# Mutations in a minibinder against L-rhamnose mutarotase

The binder covers a surface of L-rhamnose mutarotase, from a Chloroflexota bacterium, that is formed by a helical stretch, a long loop and neighboring strands. Hydrophobic side chains lie there among several acidic ones. No binding measurements enter this account; every structure and every effect is a computed prediction.

Target sequence: MAMHSAGPYMLKEWNTSMQRIAFALPIKPDRVDEYRRTHAAVWEELQEENTRAGIRNFSVFLFGHHAIGYLECDDWDRAGAYLDASDVQARWQALHEDILDVDTASGLVPLEMLEPVFYQE

Starting binder, 67 residues: ETEEEILERQLRTFLRQLKASGFDVDDEEKRRKAAEEFRKAFKKNGGKKFSFFQLPYLVLIVKKKLR

The predicted pose of the binder on its target:
């Protein structure tokens, strides 16, 4: 009999390899229509960068003057590192300089990562 | 990874993104002021890494503040 360790390479957990990431970021109240317009025509080059980063099922919703993002990926830290290094992503963010609510009054980054509380396959 | 190592790594990424956004990081005084703003924000963040979406947001905040 050929003995080999079957355990570790046979035991990929169903849900432990996929991460579901949600976030909320504020938009200037008088700029929500501009945010809607830019997201009706997201650059194909940016979409390709998101795909290269390993992001799947990326949706953005509007709730009042907040954007609610949801995405899935297998490695959030790796996806973030890839996009942090992307000039395309940086130019996309710069496009939103006067759309996002980036008031410096608090000195805090106003983006909030959302806590997951329920999942059903 | 120590807090200082995290700071230095993220500062480099922050400055790269800030340059890509059109901020003149090649001007030494402007770069120094931007780095000072990053370090203040990092301290307010409890000395912890900024997540993917937080770091680009900080770039916009600093660019606007130093415009």
């Amino acid at each position: 009999m050929a003995m080999h360790s079957a355990g570790p390479y046979m035991l990929k957990e169903w849900n432990t390899s996929m991460q579901r990431i949600a976030f909320a970021l504020p938009i200037k109240p008088d700029r929500v229509d501009e945010y809607r317009r830019t997201h009706a025509a997201v650059w194909e080059e940016l979409q390709e960068e998101n795909t290269r980063a390993g992001i799947r099922n990326f949706s953005v919703f509007l709730f009042g003057h907040h954007a609610i993002g949801y995405l899935e990926c297998d490695d959030w830290d790796r996806a973030g590192a890839y996009l942090d290094a992307s000039d395309v992503q940086a130019r996309w963010q710069a496009l939103h300089e006067d759309i996002l609510d980036v008031d410096t009054a608090s000195g805090l980054v106003p983006l909030e990562m959302l806590e997951p509380v329920f999942y059903q396959e | 990874e120590t807090e200082e190592e995290i700071l230095e790594r993220q500062l480099r990424t922050f400055l790269r993104q800030l340059k890509a956004s059109g901020f003149d990081v090649d001007d030494e005084e402007k770069r120094r002021k931007a780095a000072e703003e990053f370090r203040k924000a990092f301290k307010k963040n409890g000395g912890k890494k900024f997540s993917f979406f937080q770091l680009p947001y900080l770039v916009l905040i600093v660019k606007k503040k130093l415009r």

At the start, binder helix 1 meets target D84, and the binder loop carrying F52 and F53 lies against target W76. Binder helix 3 runs along target E97, V102 and V109. Each variant is compared with the parent, the best design up to that point.

## A20->I

A20->I is predicted to improve binding greatly. In binder helix 1, alanine only grazes target A90, whereas isoleucine packs against D87, A90 and R91. The larger, branched side chain probably fills space that a methyl group leaves open. This variant becomes the parent.

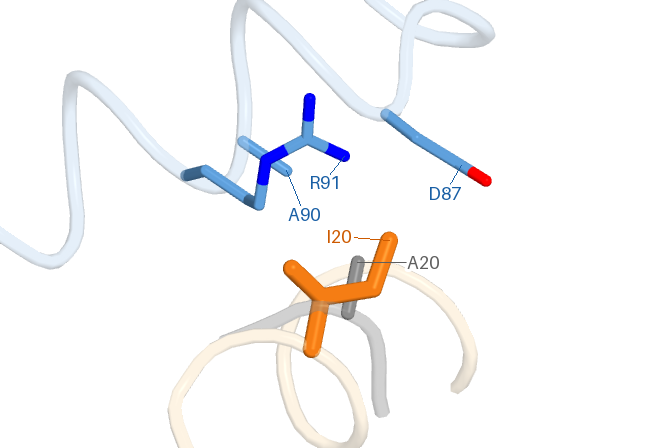
A20->I beside target D87, A90 and R91, with the old side chain in gray, the new one in orange and target residues in blue. Here and below, any dashes link polar atoms that lie close in one sampled model; the description keeps to bonds found in a majority of the models.

## I20->D

The predicted effect of I20->D is strongly deleterious. The variant cannot be placed on the target with confidence, so its contacts are unknown. Aspartate would put a negative charge near target D87 and remove the nonpolar bulk that rests on A90 and R91. The parent keeps I20.

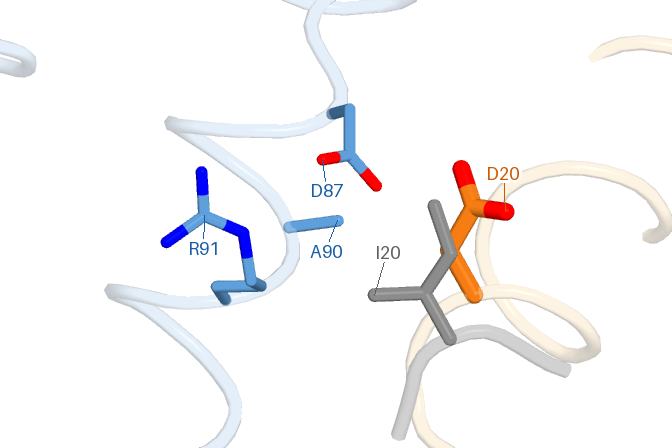
I20->D with target D87, A90 and R91.

## Q54->E

Q54->E, in binder helix 3, is predicted to be beneficial and is carried forward. Glutamine packs against target V109 and L111, and glutamate retains only V109. Elsewhere, binder Q17 gains target A90 and binder K44 gains L108, while binder F53 loses W76. The glutamate forms no salt bridge with the target, and its own contacts do not explain the gain.

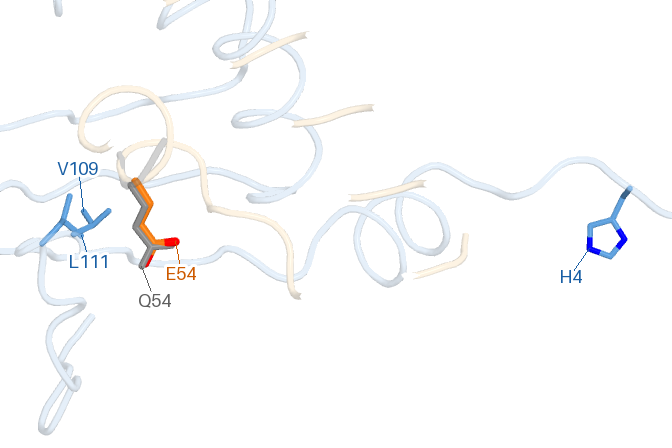
Q54->E with target H4, V109 and L111.

## P56->G

For P56->G, the prediction is neutral. Proline in binder helix 3 rests on target Q93, and glycine instead makes a backbone hydrogen bond to that residue. The new bond may offset the lost packing. The parent retains P56.

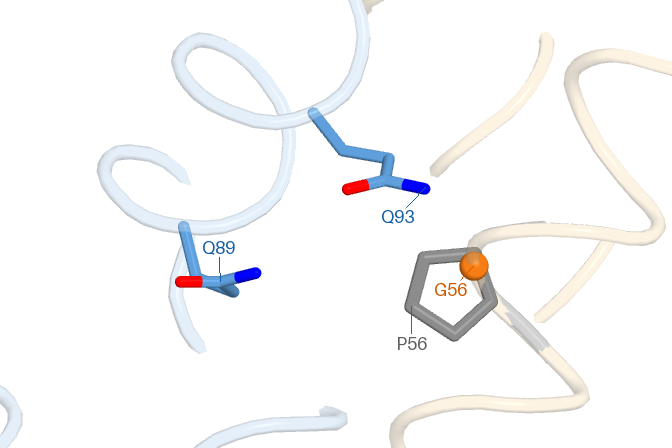
P56->G with target Q89 and Q93.

## Y57->W

Y57->W is predicted to leave binding essentially unchanged. Both rings, projecting from binder helix 3, pack against target L25, L100, V102, V109 and P110. Tryptophan adds packing on P26 and L111 but gives up the tyrosine's hydrogen bonds to the backbone of P26 and D101. Added nonpolar contact seems to balance the lost bonds, and Y57 stays.

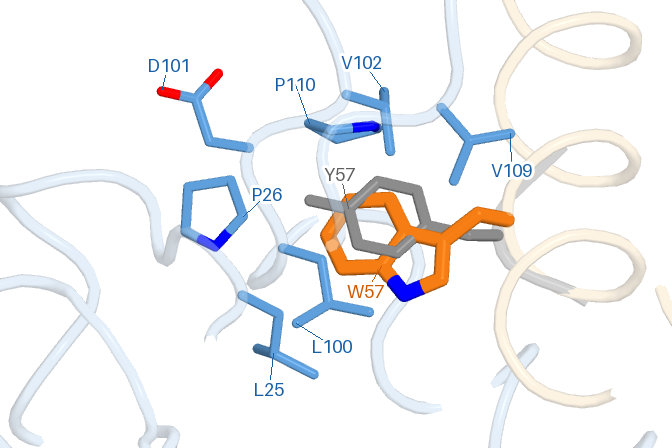
Y57->W among target L25, P26, L100, D101, V102, V109 and P110.

## Q10->L

Q10->L is predicted to impair binding severely and is not kept. Glutamine in binder helix 1 has only marginal contact with target D84, and leucine makes no stable contact. Binder Y57 also loses its hydrogen bonds to the backbone of target P26 and D101. The local change alone does not account for so large an effect.

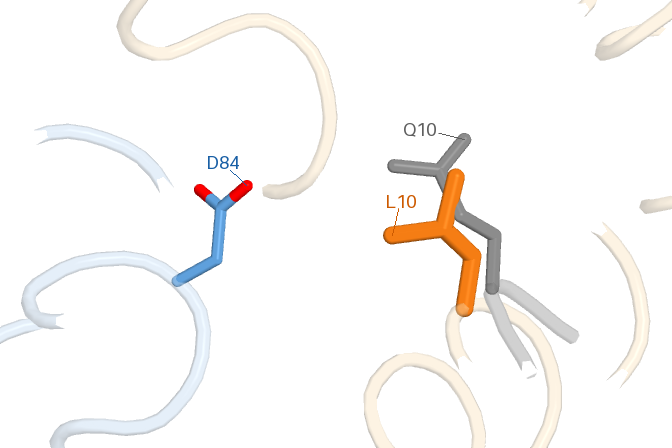
Q10->L near target D84.

## Q17->K

A deleterious effect is predicted for Q17->K. Both residues hydrogen-bond from binder helix 1 to the backbone of target D84, but lysine packs against D84 in place of A90 and forms no salt bridge. Binder Y57 also loses its bond to target P26. The added charge apparently does not repay these losses, and Q17 remains.

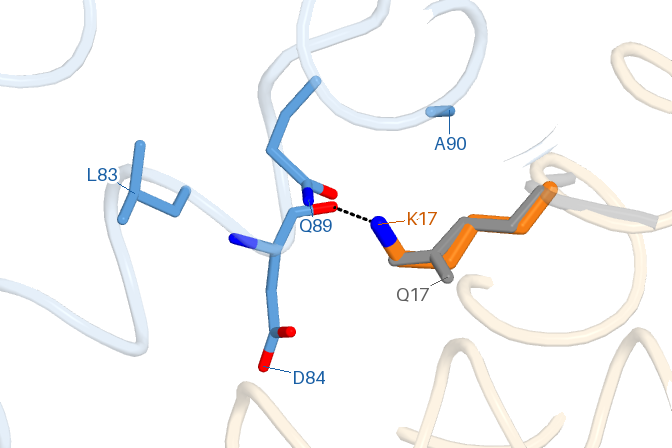
Q17->K with target L83, D84, Q89 and A90.

## K64->V

K64->V is predicted to improve binding. The lysine, in binder helix 3, touches target V102 and forms a salt bridge with D103, but it also sits near the like charge of target K28. Valine packs against E97, V102 and T104. Compact packing and relief from repulsion plausibly outweigh the lost salt bridge, and this variant is the new parent.

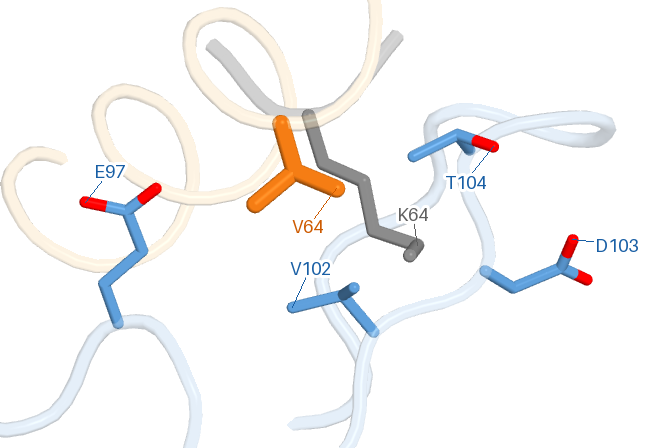
K64->V with target E97, V102, D103 and T104.

## R16->W

R16->W is predicted to be highly deleterious. In the parent, this helix 1 arginine packs against target A85, hydrogen-bonds to its backbone and forms a salt bridge with D87. The variant has no reliable binding pose, perhaps because a bulky, neutral ring cannot replace that charge pairing. R16 is retained.

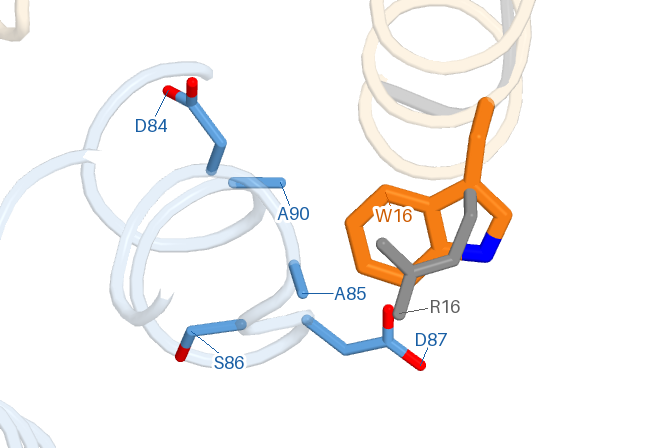
R16->W, with the variant laid onto the parent's pose, beside target D84, A85, S86, D87 and A90.

## R67->D

With R67->D, binding is predicted to be greatly impaired. The binder's C-terminal arginine forms salt bridges with target E97 and D98, whereas aspartate holds no lasting contact. The binder shifts position, and its K44, L60 and I61 lose contacts with target S106, L100 and G107, respectively. Reversing the charge likely turns attraction to this acidic pair into repulsion. The parent is unchanged.

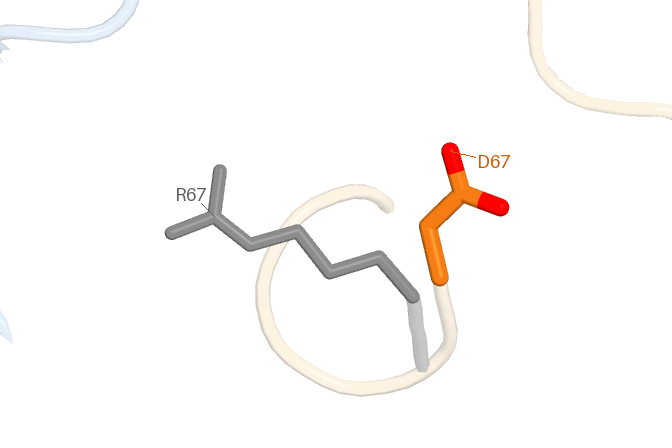
R67->D, with the parent laid onto the variant's pose and no target residue near enough to draw.

## Q10->D

Q10->D has a strongly deleterious predicted effect and is discarded. The glutamine's faint contact with target D84 disappears, and binder L58 loses target V109. Repulsion from D84 is conceivable, but uncharged leucine also fares badly here. The contacts leave the preference for glutamine unexplained.

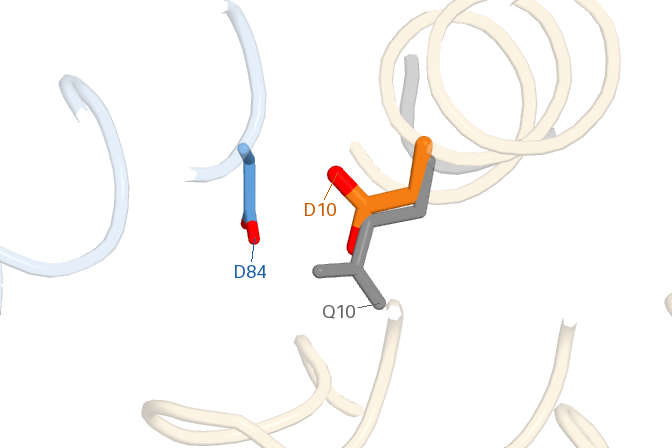
Q10->D near target D84.

## E54->G

A large impairment of binding is predicted for E54->G. Glutamate packs against target V109, which glycine scarcely reaches, and binder Y57 loses its hydrogen bond to target P26. Glycine may both remove useful packing and loosen the start of helix 3. E54 stays in the parent.

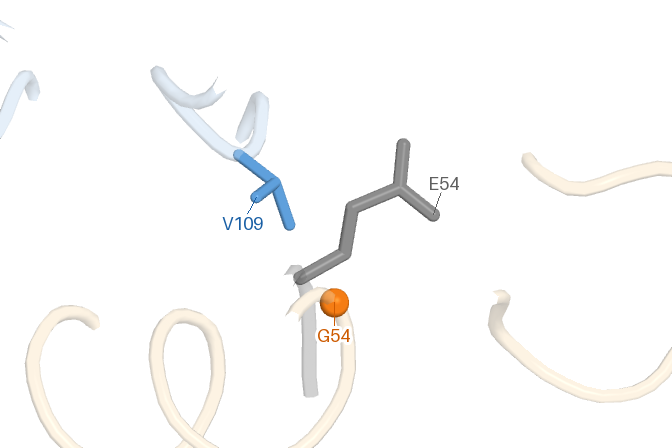
E54->G with target V109.

## I20->R

I20->R is predicted to be strongly deleterious. Arginine forms a salt bridge with target D87 and a hydrogen bond to the backbone of A85, but gives up the packing on A90 and R91. Binder R16 loses its own bridge to D87, suggesting that the arginines compete. Together with alanine and aspartate, this result points to a need for nonpolar bulk, and I20 is kept.

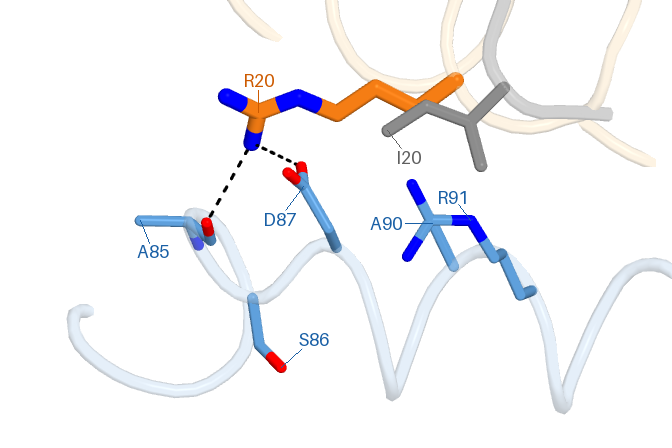
I20->R with target A85, S86, D87, A90 and R91.

## P56->E

P56->E is predicted to impair binding sharply and is not adopted. Glutamate still packs against target Q93, but binder Q17, I20 and E54 lose target A90, R91 and V109, respectively. Since glycine is tolerated, loss of the proline ring is an unlikely cause. A longer, charged side chain may instead disturb how the helices sit.

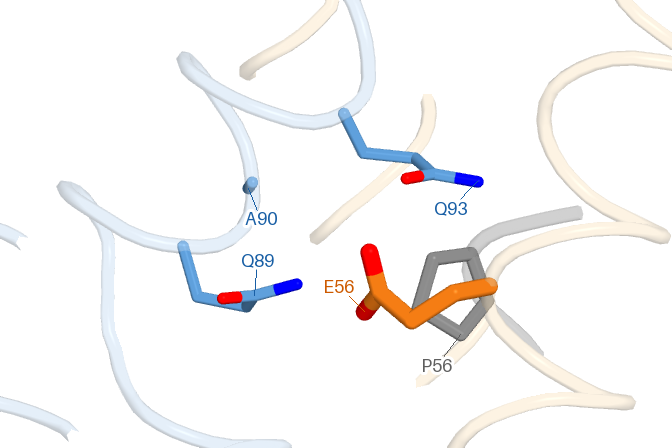
P56->E with target Q89, A90 and Q93.

## F53->L

The prediction for F53->L is beneficial. From the binder loop before helix 3, leucine keeps the phenylalanine's packing on target F23, W76, L111 and M113, losing only L71. Neighboring binder F52 gains target I55 and A79. A smaller hydrophobic side chain may let the loop settle better into this pocket. The variant becomes the parent.

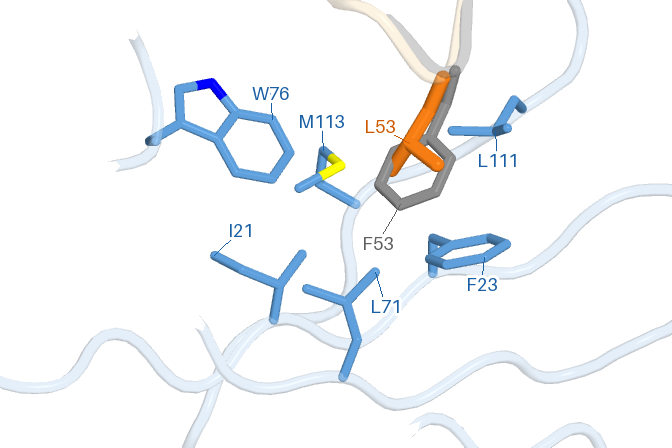
F53->L among target I21, F23, L71, W76, L111 and M113.

## L53->K

L53->K is predicted to impair binding. Lysine still reaches target F23 and L111 but loses W76 and M113, and binder F52 loses target A79. A salt bridge from binder K49 to target D77 appears, yet it probably cannot compensate for placing a charge in a hydrophobic pocket. L53 is retained.

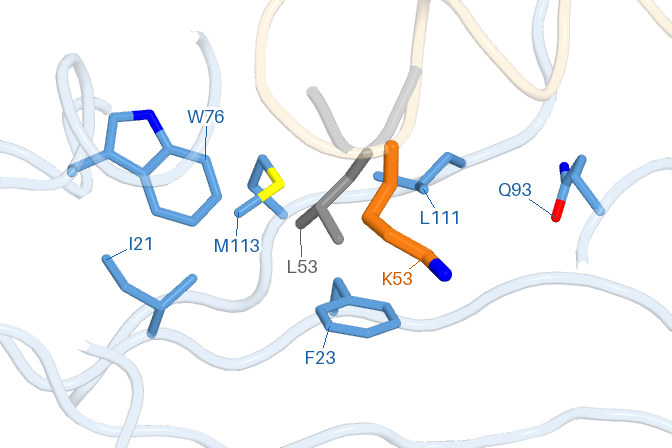
L53->K with target I21, F23, W76, Q93, L111 and M113.

## The resulting design

The best design overall carries A20->I + F53->L + Q54->E + K64->V. It is predicted to bind far better than the starting design, and its interface is modelled with confidence.

Final binder: ETEEEILERQLRTFLRQLKISGFDVDDEEKRRKAAEEFRKAFKKNGGKKFSFLELPYLVLIVKVKLR

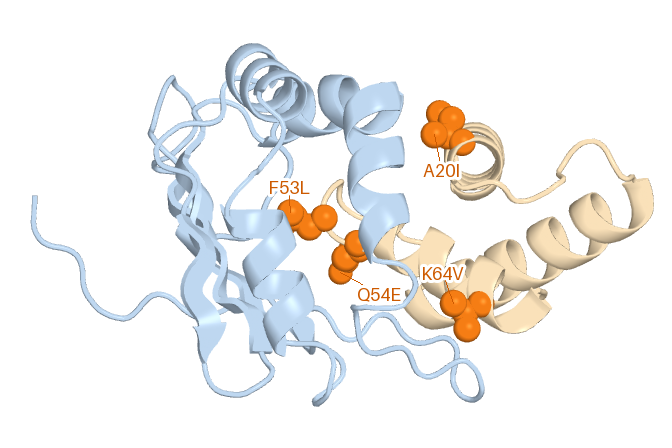
The final complex, with the target in pale blue, the binder in pale orange and the side chains that differ from the start as orange spheres.

## What the target wants from a binder

The predictions favor hydrophobic side chains sized to their sites: isoleucine at binder position 20 against target A90 and R91, leucine at 53 in the pocket of F23, W76, L111 and M113, and valine at 64 beside V102 and T104. Position 57 accepts tyrosine or tryptophan against the patch around target L25, L100 and V109. Binder F52, L58, L60 and I61 add further packing, though they are not varied here.

Among polar residues, the predictions favor arginine at binder positions 16 and 67, paired with target D87 and with E97 and D98, respectively. Glutamine is preferred at 17, where it bonds to the backbone of target D84, and at 10, for unclear reasons. Position 54 does best with glutamate lying on target V109, and position 56 accepts proline or glycine beside Q93.

The predictions disfavor charge at binder positions 20 and 53, glutamate at 56, glycine at 54, lysine at 17, and loss of the arginine at 16 or 67. A new salt bridge is not enough when it comes at the cost of hydrophobic packing.